Side-chain replacements in a minibinder against an archaeal nucleotidyltransferase domain

The target was a nucleotidyltransferase domain-containing protein from Euryarchaeota, represented by this sequence: MFDDTNILSGVSFTLLRFLGRHYRDGYYVRELARLLEIGVGSASVSLARLADAGLVHREERGRLVIYQAAMESPLLREVKVCATLIELNPLILRLRGDGVMRAILFGSAATGDDTHESDIDLLIETDDARAVAACIASAQAGLDREISPLILTPREFRSLKIADPALYERICAGKVLIEEEP

The starting minibinder had 72 residues: SPVYLGGVAFSFEGRIYTATFYADGDRLVIVFKNMDGVPIDDDLRRRLTDEVYRRFPRTVRRVEREVRELAQ

The site combined a target strand (I147 to I151), helical surfaces around A133 and L167, and acidic loops bearing E117, D119 and E146. The binder's first strand formed a backbone hydrogen bond to target S148, its second strand lay against A133 and A134, and its second helix met the acidic loops. Below, residues numbered above 100 are the target's, and the rest are the binder's.

None of these binders was made or assayed; all structures and outcomes are predictions.

1. R55A shortened an arginine in the binder's first helix that only grazed target E146. The variant outperformed the start in silico by a wide margin and became the current lead. A55 had equally little contact with E146, so the contacts did not explain the gain.

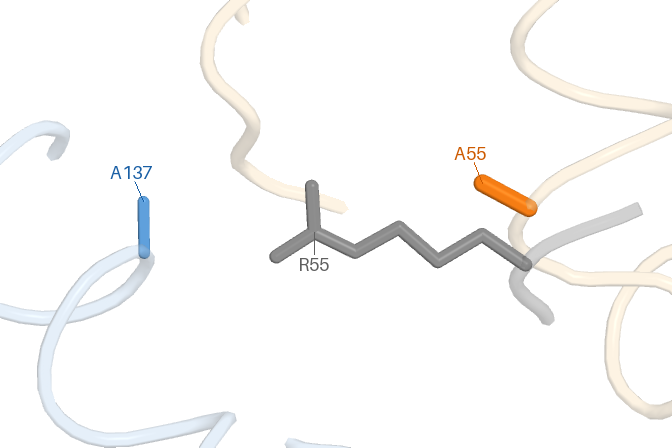
R55A beside target A137, with the old side chain gray, the new one orange and the target blue. The close-ups each come from a single predicted structure, whose polar contacts are dashed; the text goes by what most predictions agree on, which may be fewer bonds.

2. I16S replaced a second-strand isoleucine that rested on target A133 and A134. Predicted binding was far weaker, and the replacement was dropped. The binder could not be placed reliably, perhaps because a small, polar serine could not cover the two alanine methyl groups as isoleucine had.

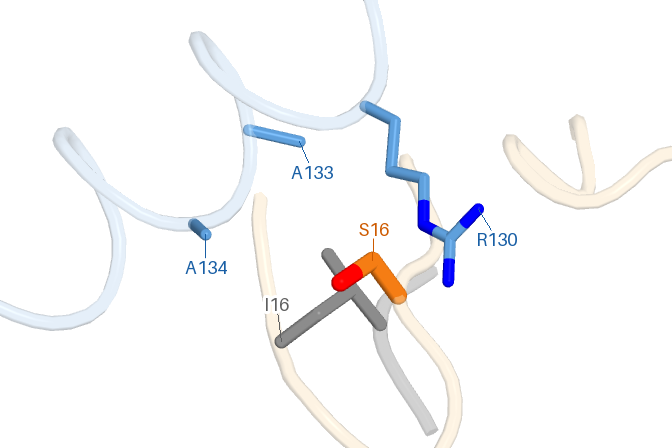
I16S with target R130, A133 and A134.

3. T18V exchanged a hydroxyl for a methyl on a second-strand residue that brushed target A133 and I151. The variant matched the current lead in silico and was not kept. Valine made the same marginal contacts, probably too slight to reward a more hydrophobic surface.

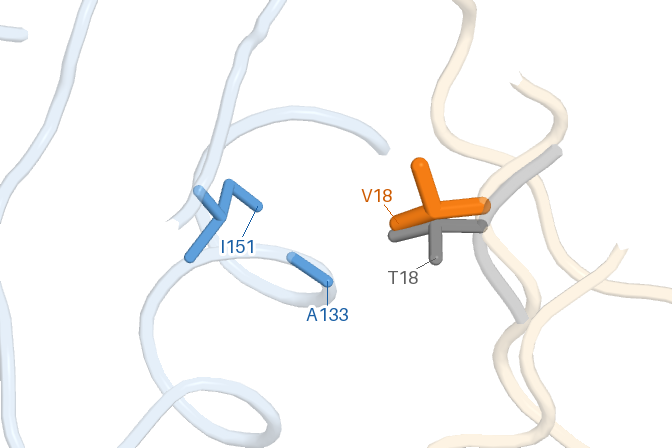
T18V with target A133 and I151.

4. V8A trimmed a first-strand valine in faint contact with target I147 and P149. This design was predicted to bind more tightly and became the current lead. A8 still only grazed that pair, but binder F56 now packed against Q140, while R58 gained a salt bridge to E117 and a backbone hydrogen bond to E146. A smaller side chain may have let the binder settle more closely elsewhere.

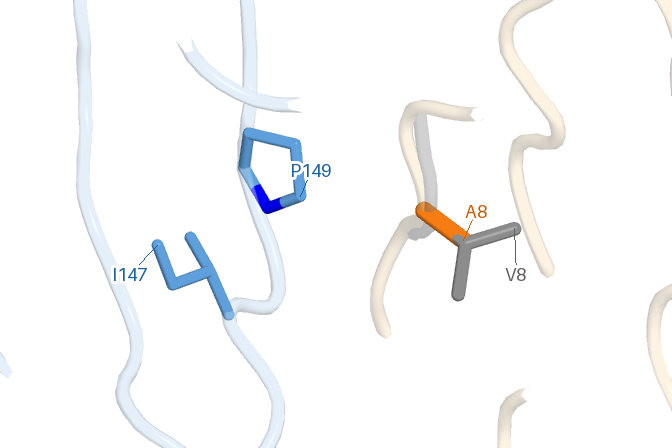
V8A with target I147 and P149.

5. R15D reversed the charge of a second-strand residue with no lasting target contact. Predicted binding was about the same, and arginine stayed. Aspartate did not engage the target either, which probably explained the tolerance.

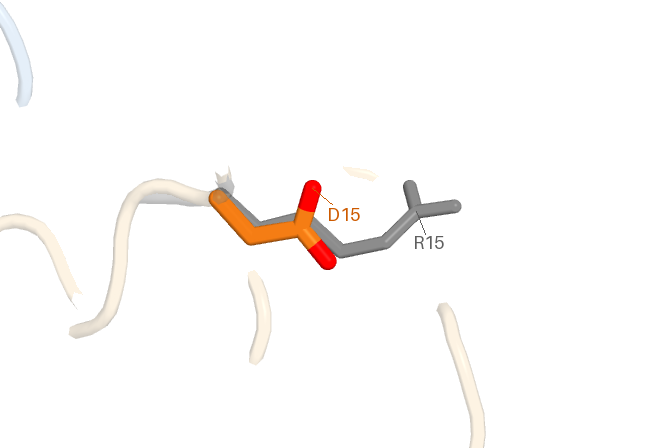
R15D, with no target residue near enough to show.

6. R58K altered a second-helix arginine that packed against target E117 and E146, formed a salt bridge with E117, and made hydrogen bonds to the D144 backbone and, through its own backbone, to E146. The variant ran level with the current lead in silico and was set aside. Lysine kept the packing and the E146 bond, lost the salt bridge, and bonded to the backbone of H116 instead of D144. Either long, positive side chain seemed to suit these loops.

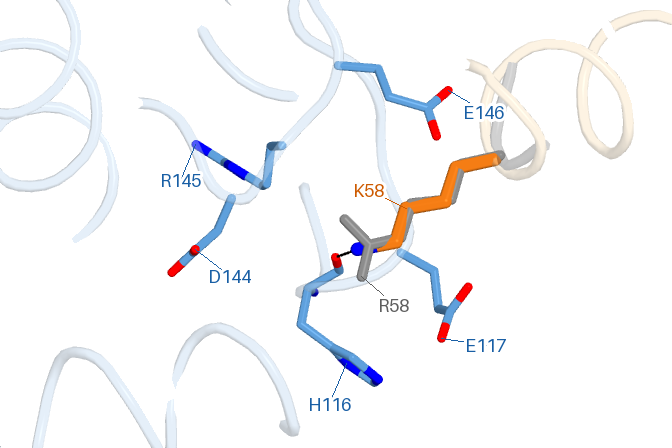
R58K with target H116, E117, D144, R145 and E146.

7. Y4I replaced a first-strand tyrosine lying against target L150 and L167. It outperformed the current lead in silico and was carried forward. Isoleucine met the same leucines, and binder R62 gained a hydrogen bond to S148. A compact aliphatic group may have fitted this nonpolar patch better than a broad aromatic ring.

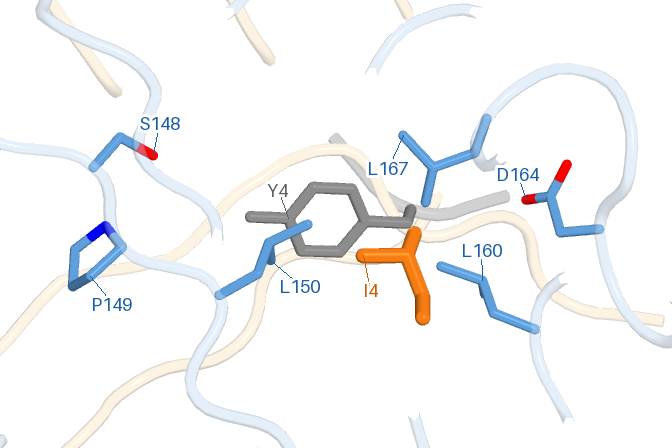
Y4I with target S148, P149, L150, L160, D164 and L167.

8. A9I enlarged a first-strand alanine that sat against target A133 and I136. The variant was predicted to bind far more weakly and was discarded. The binder shifted, bringing I9 onto L150 and L167, and lost both the F56 contact with Q140 and the T59 hydrogen bond to E146. The original space probably had room for a methyl but not for a branched side chain.

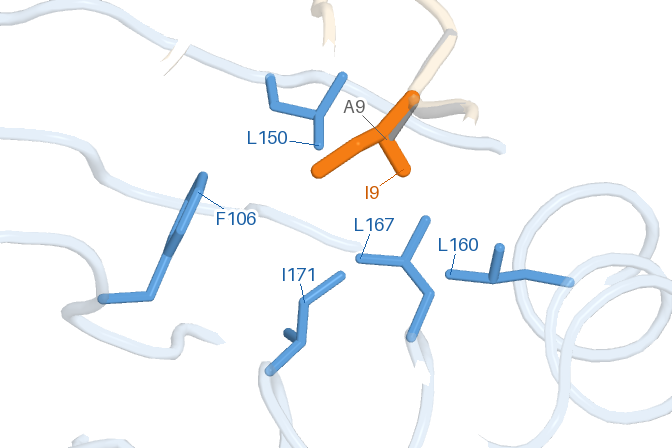
A9I, with the old binder laid onto the new pose, near target F106, L150, L160, L167 and I171.

9. I16D put a negative charge in place of the isoleucine covering target A133 and A134. It underperformed the current lead in silico and was not adopted. Aspartate retained only the A134 contact, suggesting that a short, charged group was a poor partner for this nonpolar surface.

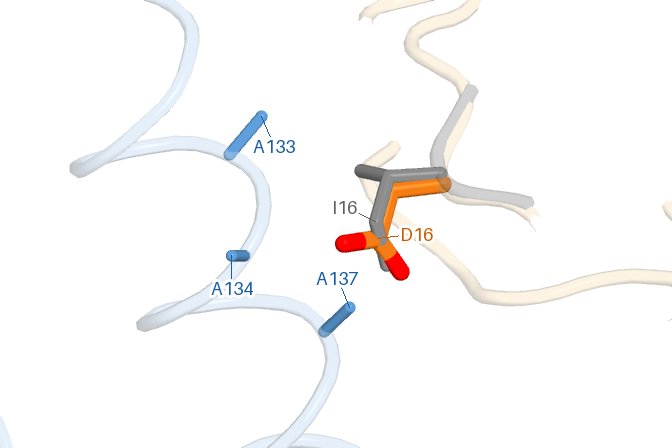
I16D with target A133, A134 and A137.

10. I16P exchanged that same isoleucine, on A133 and A134, for proline. Modelled binding weakened, so isoleucine remained. Proline merely brushed target R130, and binder M35 lost its packing against A133. Proline can distort a strand, but the simplest inference across serine, aspartate and proline was that none reproduced isoleucine's hydrophobic cover.

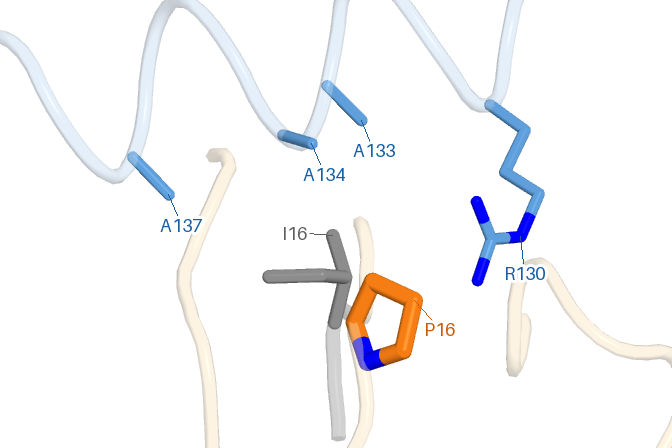
I16P with target R130, A133, A134 and A137.

11. G7L added a side chain to the first-strand glycine whose backbone hydrogen-bonded to target S148. This step underperformed heavily in silico, and the current lead stood. No dependable bound arrangement emerged. Leucine may have crowded a spot where the two strands needed to approach closely.

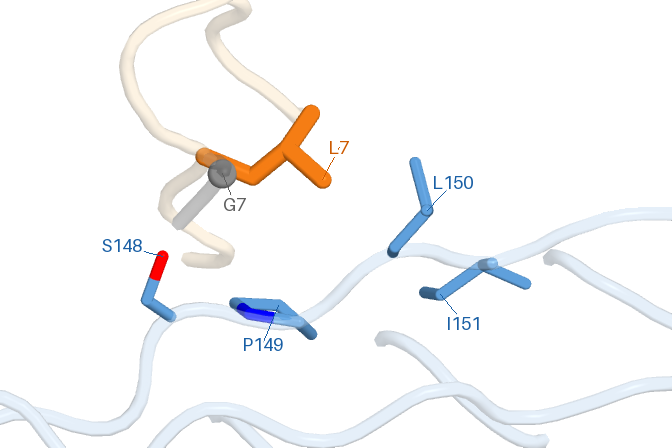
G7L with target S148, P149, L150 and I151.

12. A55N placed a polar amide at the first-helix position that scarcely reached target E146. Predicted binding was essentially unchanged, and alanine was retained. Asparagine stayed just as peripheral, while binder R58 picked up packing against R145. The gain in step 1 therefore seemed to come from removing arginine, with its length or charge, more than from anything particular to alanine.

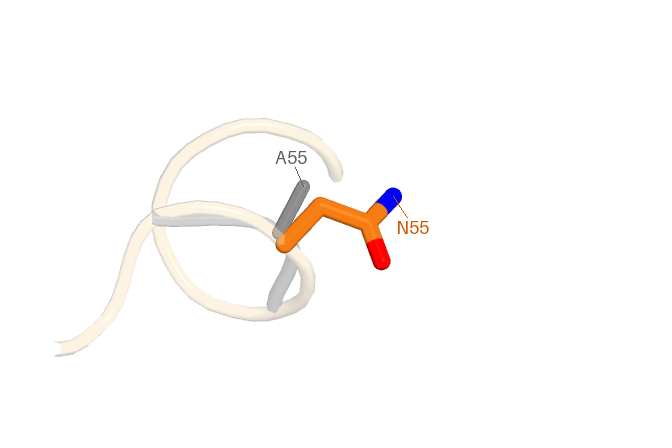
A55N, with no target residue close enough to draw.

13. P57I replaced a proline at the start of the second helix, in light contact with target E146. The variant was predicted to bind much more weakly and was dropped. It gave no trustworthy pose from which to read contacts. Proline's constrained backbone may have helped position the neighboring R58 and T59 against the acidic loops.

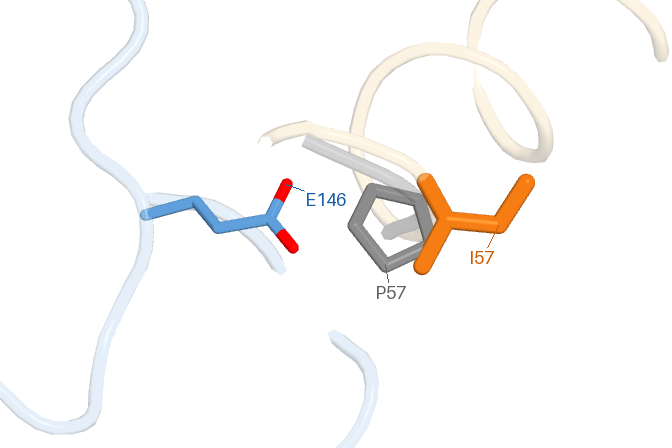
P57I, with the variant laid onto the earlier design's pose, beside target E146.

14. G7F introduced an aromatic ring at the glycine bonded to target S148. Computed binding fell sharply, and glycine stayed. F7 kept the backbone bond and packed against S148, P149 and L150, but binder I4 lost L150 and L167, and R58 lost a salt bridge to E146. As with leucine, bulk here appeared to prevent close seating, even though the ring made contacts of its own.

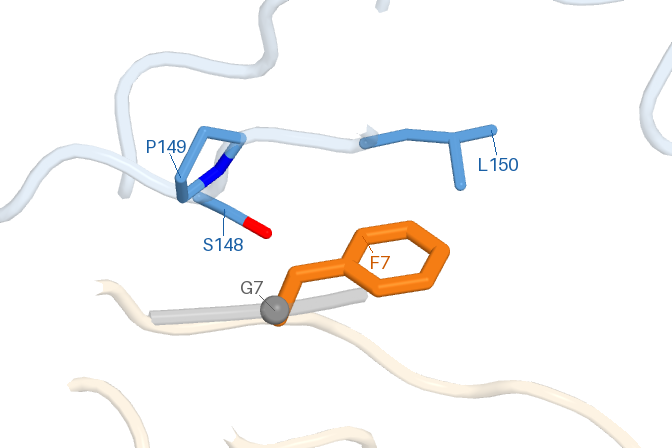
G7F with target S148, P149 and L150.

15. F56R changed a loop phenylalanine that leaned on target Q140 and E146. The result was on a par with the current lead in silico and was not taken forward. Arginine packed against E146 alone, while binder R58 gained contact with R145 and a hydrogen bond to the D144 backbone. These gains and losses may have cancelled.

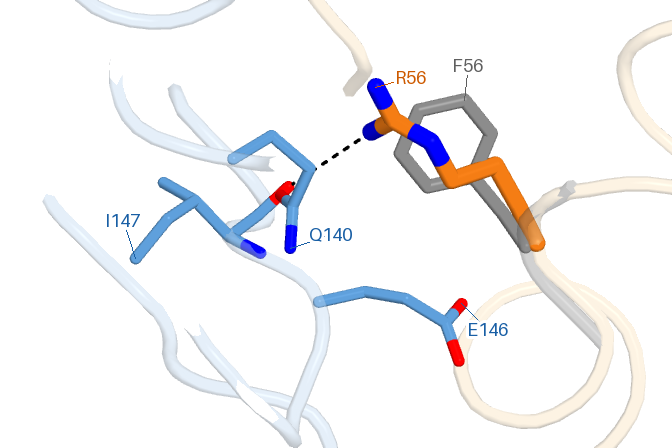
F56R with target Q140, E146 and I147.

16. A8L enlarged the first-strand alanine that skimmed target I147 and P149. It greatly underperformed the current lead in silico and was rejected. Leucine made no firmer contact with that pair. Binder F56 lost Q140, and R58 gave up its E117 packing and its bond to the H116 backbone while gaining one to the D144 backbone. With alanine ahead of both valine and leucine, size here seemed to affect how the wider interface settled.

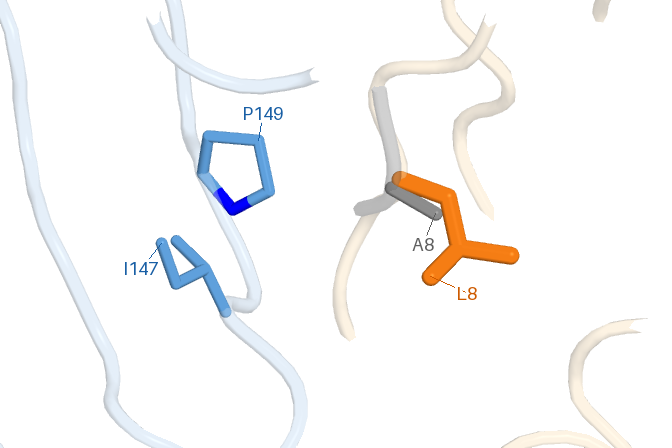
A8L with target I147 and P149.

17. D50A removed a first-helix carboxylate that had no persistent target contact. Predicted binding held steady, and the current lead was kept. Alanine likewise found no partner, consistent with a position outside the interface.

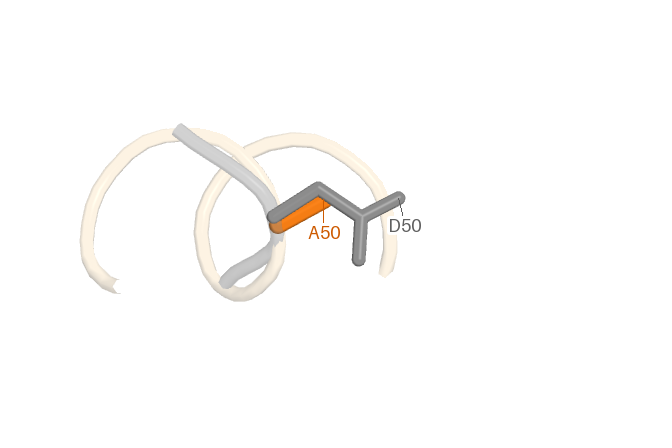
D50A, with no target residue within drawing range.

The best design overall carried R55A, V8A and Y4I. It had a confidently modelled interface and was predicted to bind far more tightly than the start.

Its sequence was: SPVILGGAAFSFEGRIYTATFYADGDRLVIVFKNMDGVPIDDDLRRRLTDEVYRAFPRTVRRVEREVRELAQ

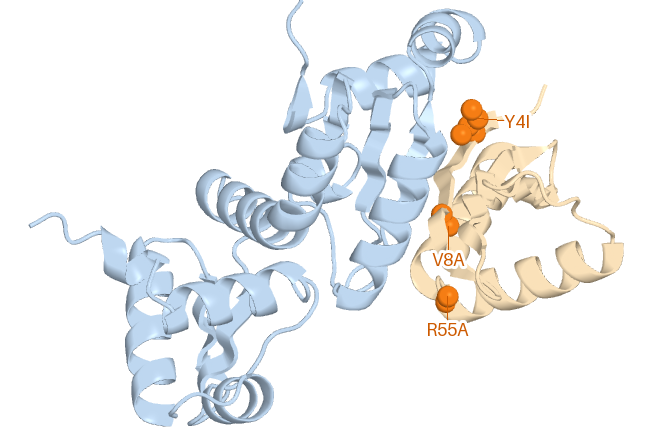
The whole final complex, with the target pale blue, the binder pale orange and the side chains that differ from the start as orange spheres.

Against this target, the predictions favored a slim first strand: glycine at binder position 7, bonded through its backbone to S148, and alanines at 8 and 9. They also favored aliphatic cover for two nonpolar patches, with I4 on L150 and L167, and I16 on A133 and A134.

At the acidic loops, the best model used a positively charged second helix. R58 engaged H116, E117 and E146, and lysine served about as well. T59 bonded to D119 and E146, R61 paired with E117, and R62 paired with D119 and D121. Elsewhere, M35 packed against R130 and A133, and D36 formed a salt bridge with R130. Those five binder positions were never varied, so their importance rested on modelled contacts alone.

Positions 15, 18, 50 and 56 tolerated the replacements tried. The predictions favored keeping P57 and using alanine or asparagine instead of arginine at 55. They argued against serine, aspartate or proline at 16, and against added bulk anywhere from 7 to 9.